Engineer: The target is a bacterial ABC transporter substrate-binding protein, with this sequence: MKKIIMLLMGLSMVAFGKEPAKIKVGITQIMEHQALDSAREGFIKALKDGGYGDAKIDYQNAQGDFGTAQMIANSFVQDKKDIILAISTPSAQAAYNATKKIPILITAVTDAESAGLVGDNITGTSDAAPIYKQLEIITKLLPNAKKVGIIYNTSEQNSQVQVAQAKVEAAKLGLEIVETGITTINDMAIGLDSLLPKVDVLYTPTDNLVVASTPLLLEKANKAGKPVIGSVEDQVMQGALVTETIDYEKLGYQTGEVAVQVLKGTVPNTIPIETLKDTQLIINKKAAEKYNVDLSSKALEGAKQY

The starting design is a 63-residue minibinder: DDRELRRLERQYRAAQRRRRRLKRRMRGGKGPREVRRRLRIVEALLEILERRIQEAERRRRRR

Folding the sequences together gives this model.
């Protein structure tokens, strides 16, 4: 009995194997910013390295609109995509709403379980932020800071979880979180003007609206004399003081390796959703000078510098 | 429109389910630091979502 069942399951997995050039891949991304773009690029590279370089890739950008993300996901179901890559939590939620059958590879999703992304057709990777490490660096580099501001898009479930976690972790560090919720880019400037006088430092979660708005955020924070703790490398390259983050291209590559397993017949829910273990401390030299942060501090040992 | 409120309410219900699962683990004679940490996080999340739902309801009523 068990041997017959295993044989039938193995034959079913082989029946899912299509010629690589006929594989249709839908890629849905909530919006464009460097971290998500890098994850997409890493995924595509892993498909190529795994023998699916000739797959037909249909990339759609929702431009921050959750309704558009749902329409993109619905169109991938209508087009009978063989696999869907969903980049970030809002696009992953839209994909899962649209289909319980087409395999969904999630990436850059902070907490799949809390987002309701638990299903037979779901696997991929998480970008769970090292929030304690990101907040801890504040106590080492900015020892007089007590109030940490967070501005975030309340429509992003990933950000709500990160703010909740930040409050719990900050309490362990003697830090207080002061949070301001927004829903659109139009609210960013007003939200920042309200938040900045109340805090000593800004901490940015992996919120897609906030990350995409980094130039405005940095302009406002620097004018107010408040350093910024980033969540992704590109924010530090643009002038945020410091972050501890993962390599999103490697995360995307890992997701693509999972996608290759699924395309070869592995059942998605048998592959655990994991994240990268390694993080990198990254600091901006000009921001360190502006905010009187000692680059020779032991807290910055091994940091990548911009 | 009501899409924001429905989204927040789904998130709230999911967080409530997670809290119930974590509380059962605490009662089972297991009290590891990790389960207590996760319970504190989901309690904080529920407070945030509750406030956001109330704000969204107020905005809808004003319109």
């Amino acid at each position: 009995m068990k041997k017959i069942i295993m044989l039938l399951m193995g034959l079913s997995m082989v029946a899912f194997g299509k010629e690589p050039a006929k594989i249709k891949v839908g890629i849905t991304q909530i919006m464009e910013h460097q971290a998500l773009d890098s994850a997409r690029e890493g995924f595509i590279k892993a498909l190529k390295d795994g023998g699916y370089g000739d797959a037909k890739i249909d990339y759609q950008n929702a431009q921050g609109d959750f309704g558009t993300a749902q329409m993109i996901a619905n169109s991938f179901v209508q087009d009978k995509k063989d696999i869907i890559l969903a980049i970030s939590t809002p696009s992953a939620q839209a994909a899962y709403n649209a289909t319980k059958k087409i395999p969904i590879l999630i990436t850059a999703v902070t907490d799949a379980e809390s987002a309701g992304l638990v299903g037979d057709n779901i696997t991929g990777t998480s970008d769970a932020a090292p929030i304690y490490k990101q907040l801890e660096i504040i106590t080492k580099l900015l020892p007089n800071a007590k109030k940490v501001g967070i501005i975030y898009n309340t429509s992003e479930q990933n950000s709500q979880v990160q703010v909740a976690q930040a409050k719990v972790e900050a309490a362990k560090l003697g830090l207080e979180i002061v949070e301001t919720g927004i829903t659109t880019i139009n609210d960013m400037a007003i939200g920042l003007d309200s938040l900045l006088p109340k805090v000593d430092v800004l901490y940015t979660p992996t919120d897609n609206l906030v990350v995409a708005s980094t130039p405005l955020l940095l302009e406002k924070a620097n004018k107010a004399g408040k350093p910024v703790i980033g969540s992704v490398e590109d924010q530090v390259m643009q002038g945020a003081l410091v972050t501890e983050t993962i390599d999103y291209e490697k995360l995307g590559y890992q997701t693509g390796e999972v996608a290759v397993q699924v395309l070869k017949g592995t059942v998605p829910n048998t592959i655990p959703i994991e994240t990268l273990k390694d993080t990198q401390l990254i600091i901006n030299k000009k921001a360190a000078e502006k905010y009187n942060v000692d680059l020779s501090s032991k807290a910055l040992e091994g940091a990548k510098q911009y | 429109d009501d899409r924001e409120l429905r989204r927040l309410e789904r998130q709230y219900r999911a967080a409530q389910r997670r809290r119930r699962r974590l509380k059962r683990r605490m009662r089972g004679g297991k009290g590891p630091r990790e389960v207590r940490r996760r319970l504190r996080i989901v309690e904080a999340l529920l407070e945030i979502l509750e406030r956001r739902i109330q704000e969204a309801e107020r905005r809808r009523r004003r319109r």

Where does it sit?

Analyst: Binder helix 2 lies along the target helix bearing Q160, A164 and K167, and reaches strand residues Y152 and E179. Binder helix 1 meets the target's loops around E113 and S155. All structures and binding outcomes here are computed, not measured.

Engineer: Will R51Y let the binder engage the target more strongly?

Analyst: No, less strongly, by prediction. The arginine on helix 2 forms a salt bridge with target E179, despite lying near the positive K167. Tyrosine finds no lasting partner, and binder I48 and L49 lose contacts too. The bridge seems worth the nearby repulsion. The starting design remains the reference, meaning the best so far.

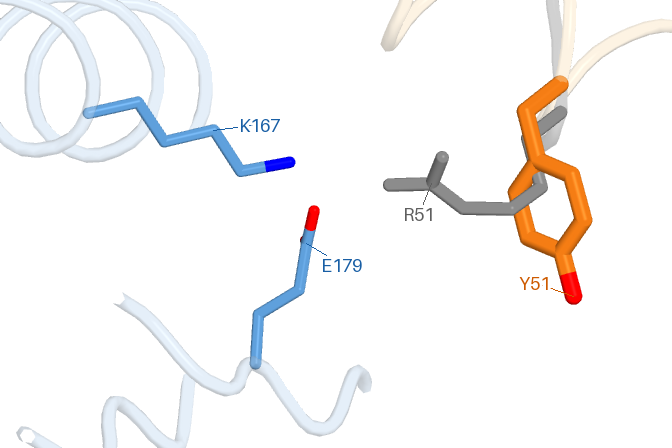
R51Y, with the old side chain in gray, the new one in orange, and target K167 and E179 in blue. In every panel, a dashed line is a polar contact in that particular model; only those that persist from model to model count as bonds in the text.

Engineer: Is A44Y an upgrade over the reference?

Analyst: No, it's a predicted downgrade. Alanine on helix 2 rests against target A164. Tyrosine also reaches K167 and V168, but binder I48 loses its contact with K167, so the ring may crowd its neighbour.

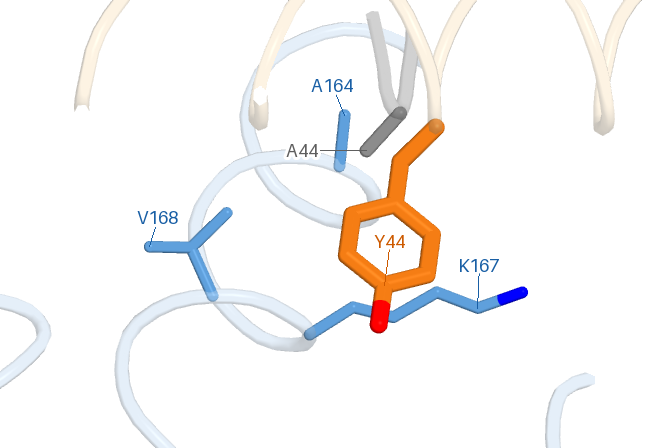
A44Y beside target A164, K167 and V168.

Engineer: How does Q11F alter the way the binder recognises the target?

Analyst: Predicted recognition improves. This helix 1 position trades a hydrogen bond to target Q160 for packing against Q157. A flat ring can cover even a polar side chain, which may pay better than a hydrogen bond competing with water. This mutant becomes the reference.

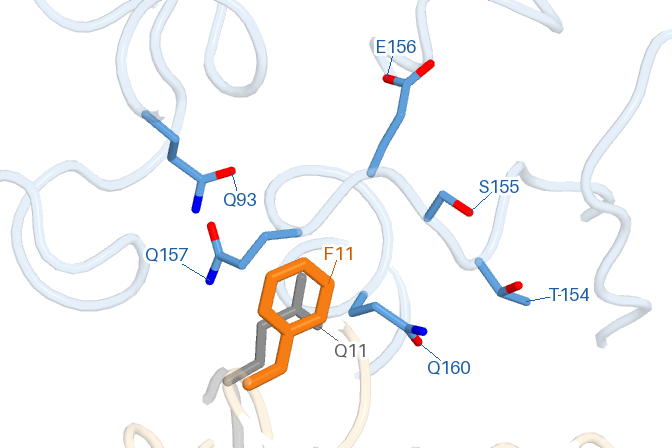
Q11F among target S155, E156, Q157 and Q160.

Engineer: How does the A14Y mutant compare with the reference in affinity?

Analyst: It is predicted to match it closely. Alanine on helix 1 only grazes target S114, while tyrosine lies against A115 and G116. The added contact brings no evident benefit, so alanine stays.

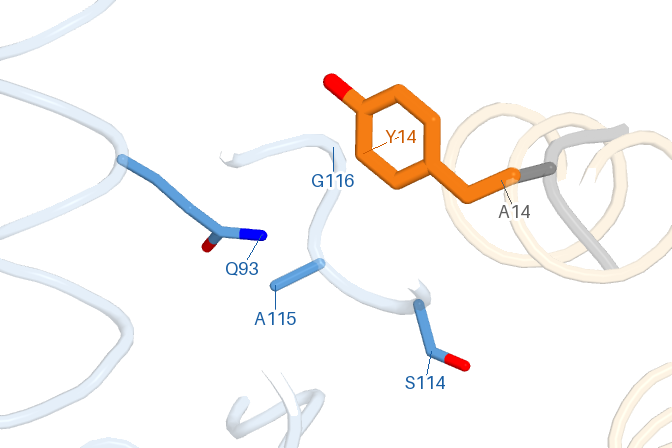
A14Y near target S114, A115 and G116.

Engineer: Does the I48E mutant lose affinity?

Analyst: Yes, the predicted loss is large. Isoleucine on helix 2 nestles against target V163, A164 and K167. Glutamate gains a hydrogen bond to Y152 and a salt bridge with K167, but sits near the negative E179, and binder I41 slips off A164. Lost nonpolar packing and charge repulsion probably outweigh the new bonds.

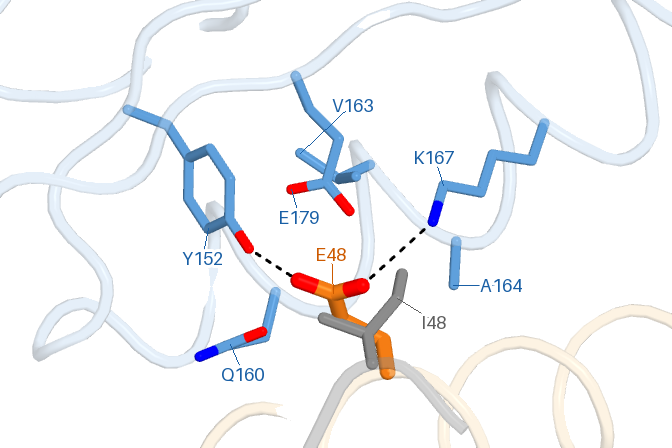
I48E with target Y152, V163, A164, K167 and E179.

Engineer: Explain what R52M does to binding.

Analyst: It severely impairs predicted binding. Arginine on helix 2 hydrogen-bonds to target Y152 and leans on T154. Methionine touches T154 and Q160 but drops that bond. Binder R7, L45 and I48 also lose contacts, though F11 picks up target Q93. This position may need a polar tip, and arginine stays.

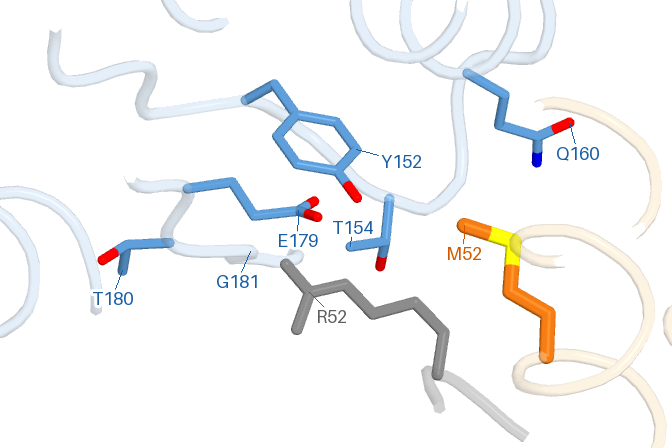
R52M beside target Y152, T154 and Q160.

Engineer: Will R18H let the binder engage the target more strongly?

Analyst: Yes, more strongly in the prediction. Arginine on helix 1 forms salt bridges with target D111 and E113 and a hydrogen bond to S114. Histidine hydrogen-bonds to E113 and lies against E113 and S114. Binder R21 loses its bridge to E113 and L45 its contact with A164, so the gain isn't obvious from the contacts. Perhaps a compact ring fits this loop better. R18H is carried forward.

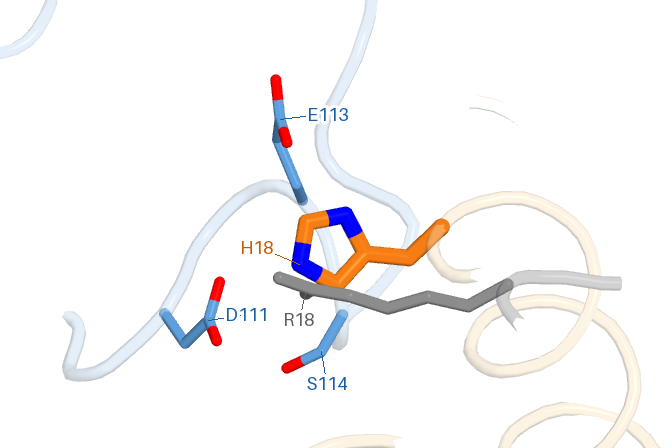
R18H with target D111, E113 and S114.

Engineer: Is R37Q an upgrade for binding?

Analyst: No, it's a sideways move as modelled. On helix 2, a salt bridge to target E169 becomes a hydrogen bond. Either seems to serve, and arginine is retained.

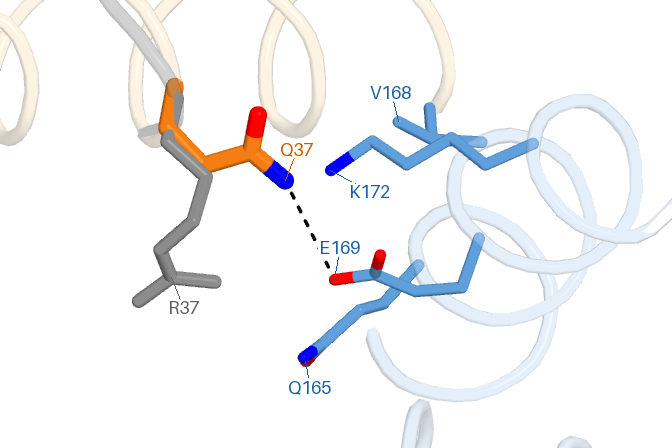
R37Q near target E169 and K172.

Engineer: How does R7L alter recognition?

Analyst: Predicted recognition is essentially unchanged. Leucine on helix 1 keeps arginine's packing against target F66 and S155 and gives up the hydrogen bond to S155, suggesting that bond adds little. The reference keeps R7.

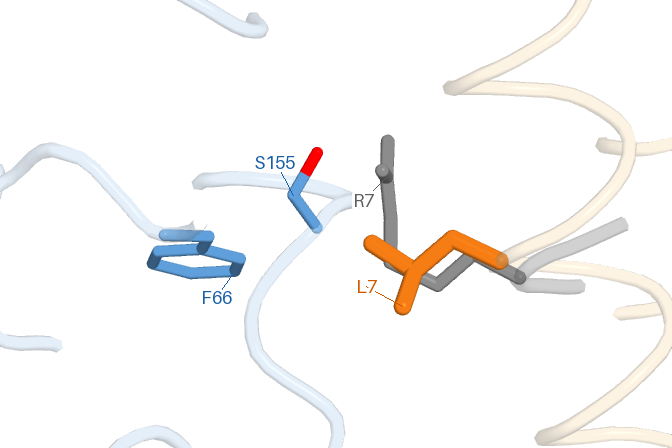
R7L beside target F66 and S155.

Engineer: How does a mutant combining H18Y, M26L and R52Q compare in affinity?

Analyst: It is predicted to outperform the reference. On helix 1, Y18 still lies against target E113 and S114, without histidine's hydrogen bond, and position 26 has no steady contact before or after. On helix 2, Q52 gives up the salt bridge to target E179, keeps the Y152 hydrogen bond and T154 packing, and adds a hydrogen bond to Q160. Binder F11 gains contact with target E156, and R21 regains its bridge to E113. No single mutation can take the credit, and all three carry forward.

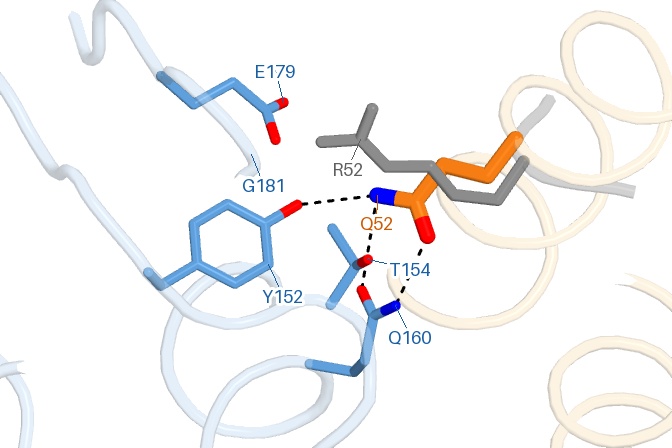
R52Q with target Y152, T154, Q160 and E179.

Engineer: Does the Q52Y mutant lose affinity?

Analyst: Yes, predicted affinity falls. Tyrosine keeps the hydrogen bond to target Y152, adds others to E179 and the G181 backbone, and packs more widely, but loses the bond to Q160. That loss or the ring's bulk may be responsible, though the contacts don't settle it. Glutamine stays.

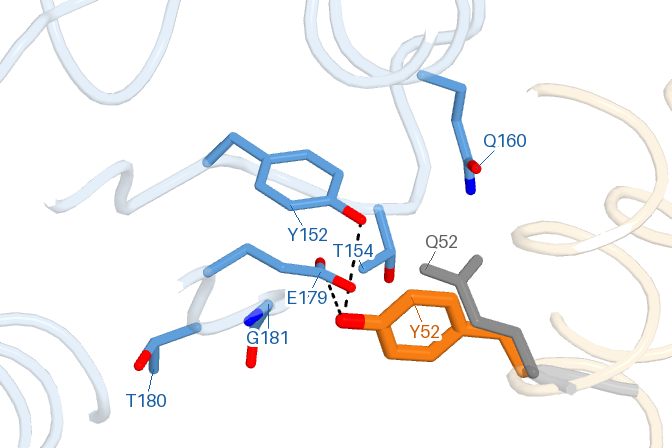
Q52Y among target Y152, T154, Q160, E179 and G181.

Engineer: Explain what A44V does to binding.

Analyst: It leaves computed binding about the same. Valine keeps the contact with target A164 and adds K167. Unlike tyrosine, it costs binder I48 no contact, so there seems to be room for modest growth, without reward. Alanine remains.

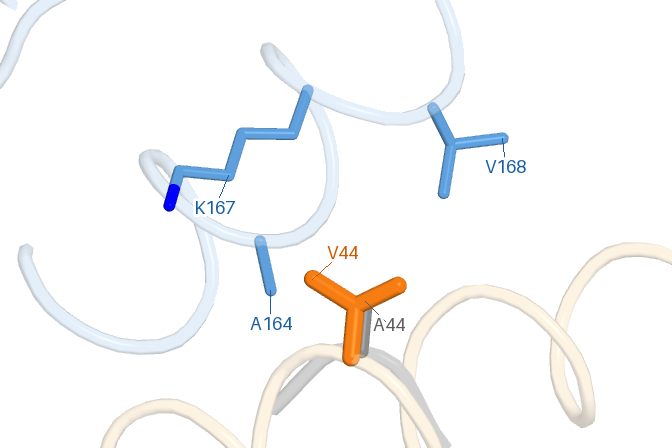
A44V beside target A164, K167 and V168.

Engineer: Will F11L let the binder engage more strongly?

Analyst: No, it is expected to engage less strongly. Phenylalanine now spans target S155, E156, Q157 and Q160, whereas leucine reaches only Q157. Binder R7 shifts its hydrogen bonding to the target backbone, and R21 and I48 lose contacts. The ring's breadth apparently matters beyond being nonpolar, and F11 stays.

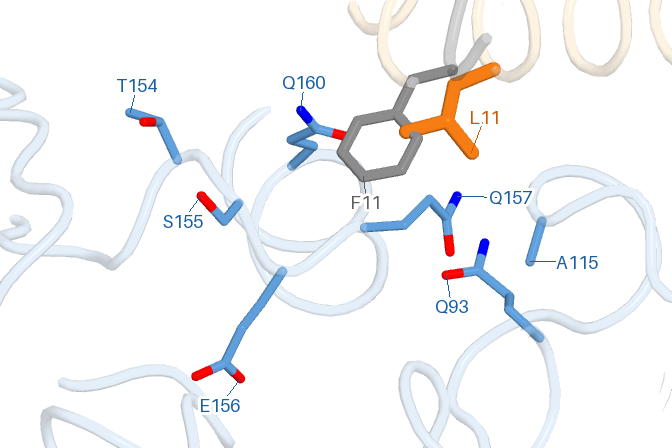
F11L with target S155, E156, Q157 and Q160.

Engineer: Are K23R, R24A and A44V together an upgrade?

Analyst: No, the prediction is a sideways move. Positions 23 and 24 on helix 1 hold no steady target contact in either form, and V44 again touches target A164 and K167. None is kept.

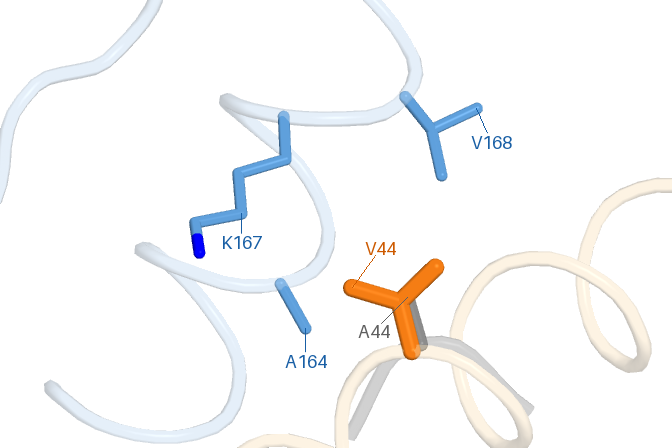
A44V in the combined mutant, near target A164, K167 and V168.

Engineer: How does E4Y alter recognition?

Analyst: Modelled recognition is about the same. Glutamate, early in helix 1, only brushes target T154 and T183. Tyrosine settles against both and hydrogen-bonds to T154, while binder R7 loses its bond to S155. These changes may cancel, and E4 stays.

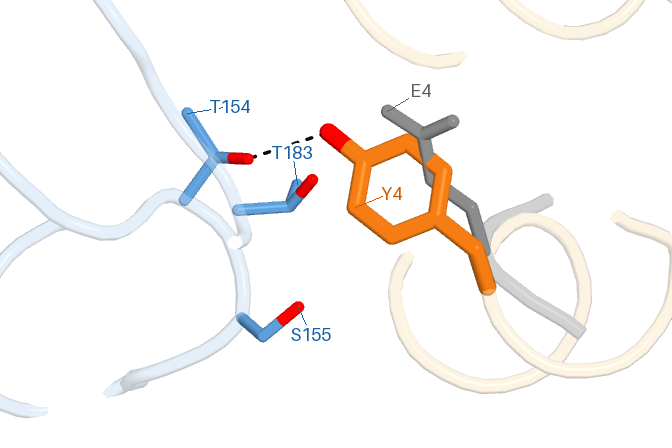
E4Y beside target T154, S155 and T183.

Engineer: Which design is best overall?

Analyst: The one carrying Q11F, R18Y, M26L and R52Q. It is predicted to bind far better than the start, with a confidently modelled interface: DDRELRRLERFYRAAQRYRRRLKRRLRGGKGPREVRRRLRIVEALLEILERQIQEAERRRRRR

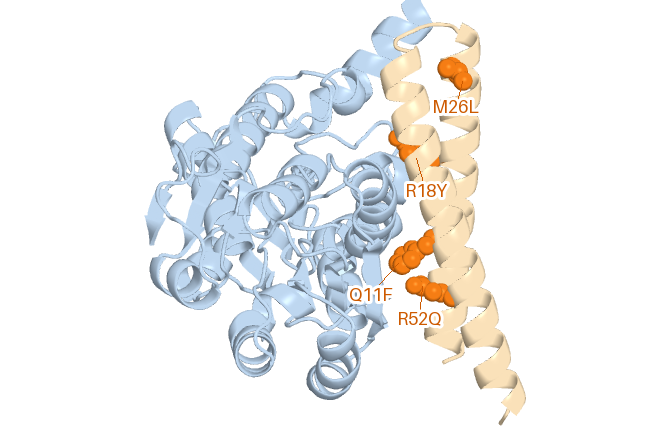
The final complex, with the target pale blue, the binder pale orange, and side chains that differ from the start as orange spheres.

Engineer: What does this target want from a binder?

Analyst: The predictions favor a nonpolar face on binder helix 2, with I41, L45, I48 and L49 against the target helix and a small residue at 44. Beside it they favor R51 paired with target E179, and a flexible polar residue at 52 that bonds to target Y152, glutamine in the best design. On helix 1 they favor rings: phenylalanine at 11 over target Q157, and histidine or, in combination, tyrosine at 18 against target E113 and S114, with binder R21 and R25 bridging to E113.

They disfavor glutamate at binder position 48, methionine at 52, leucine at 11, and tyrosine at 44, 51 or 52. Extra contact alone, as at 4 and 14, brings no predicted gain.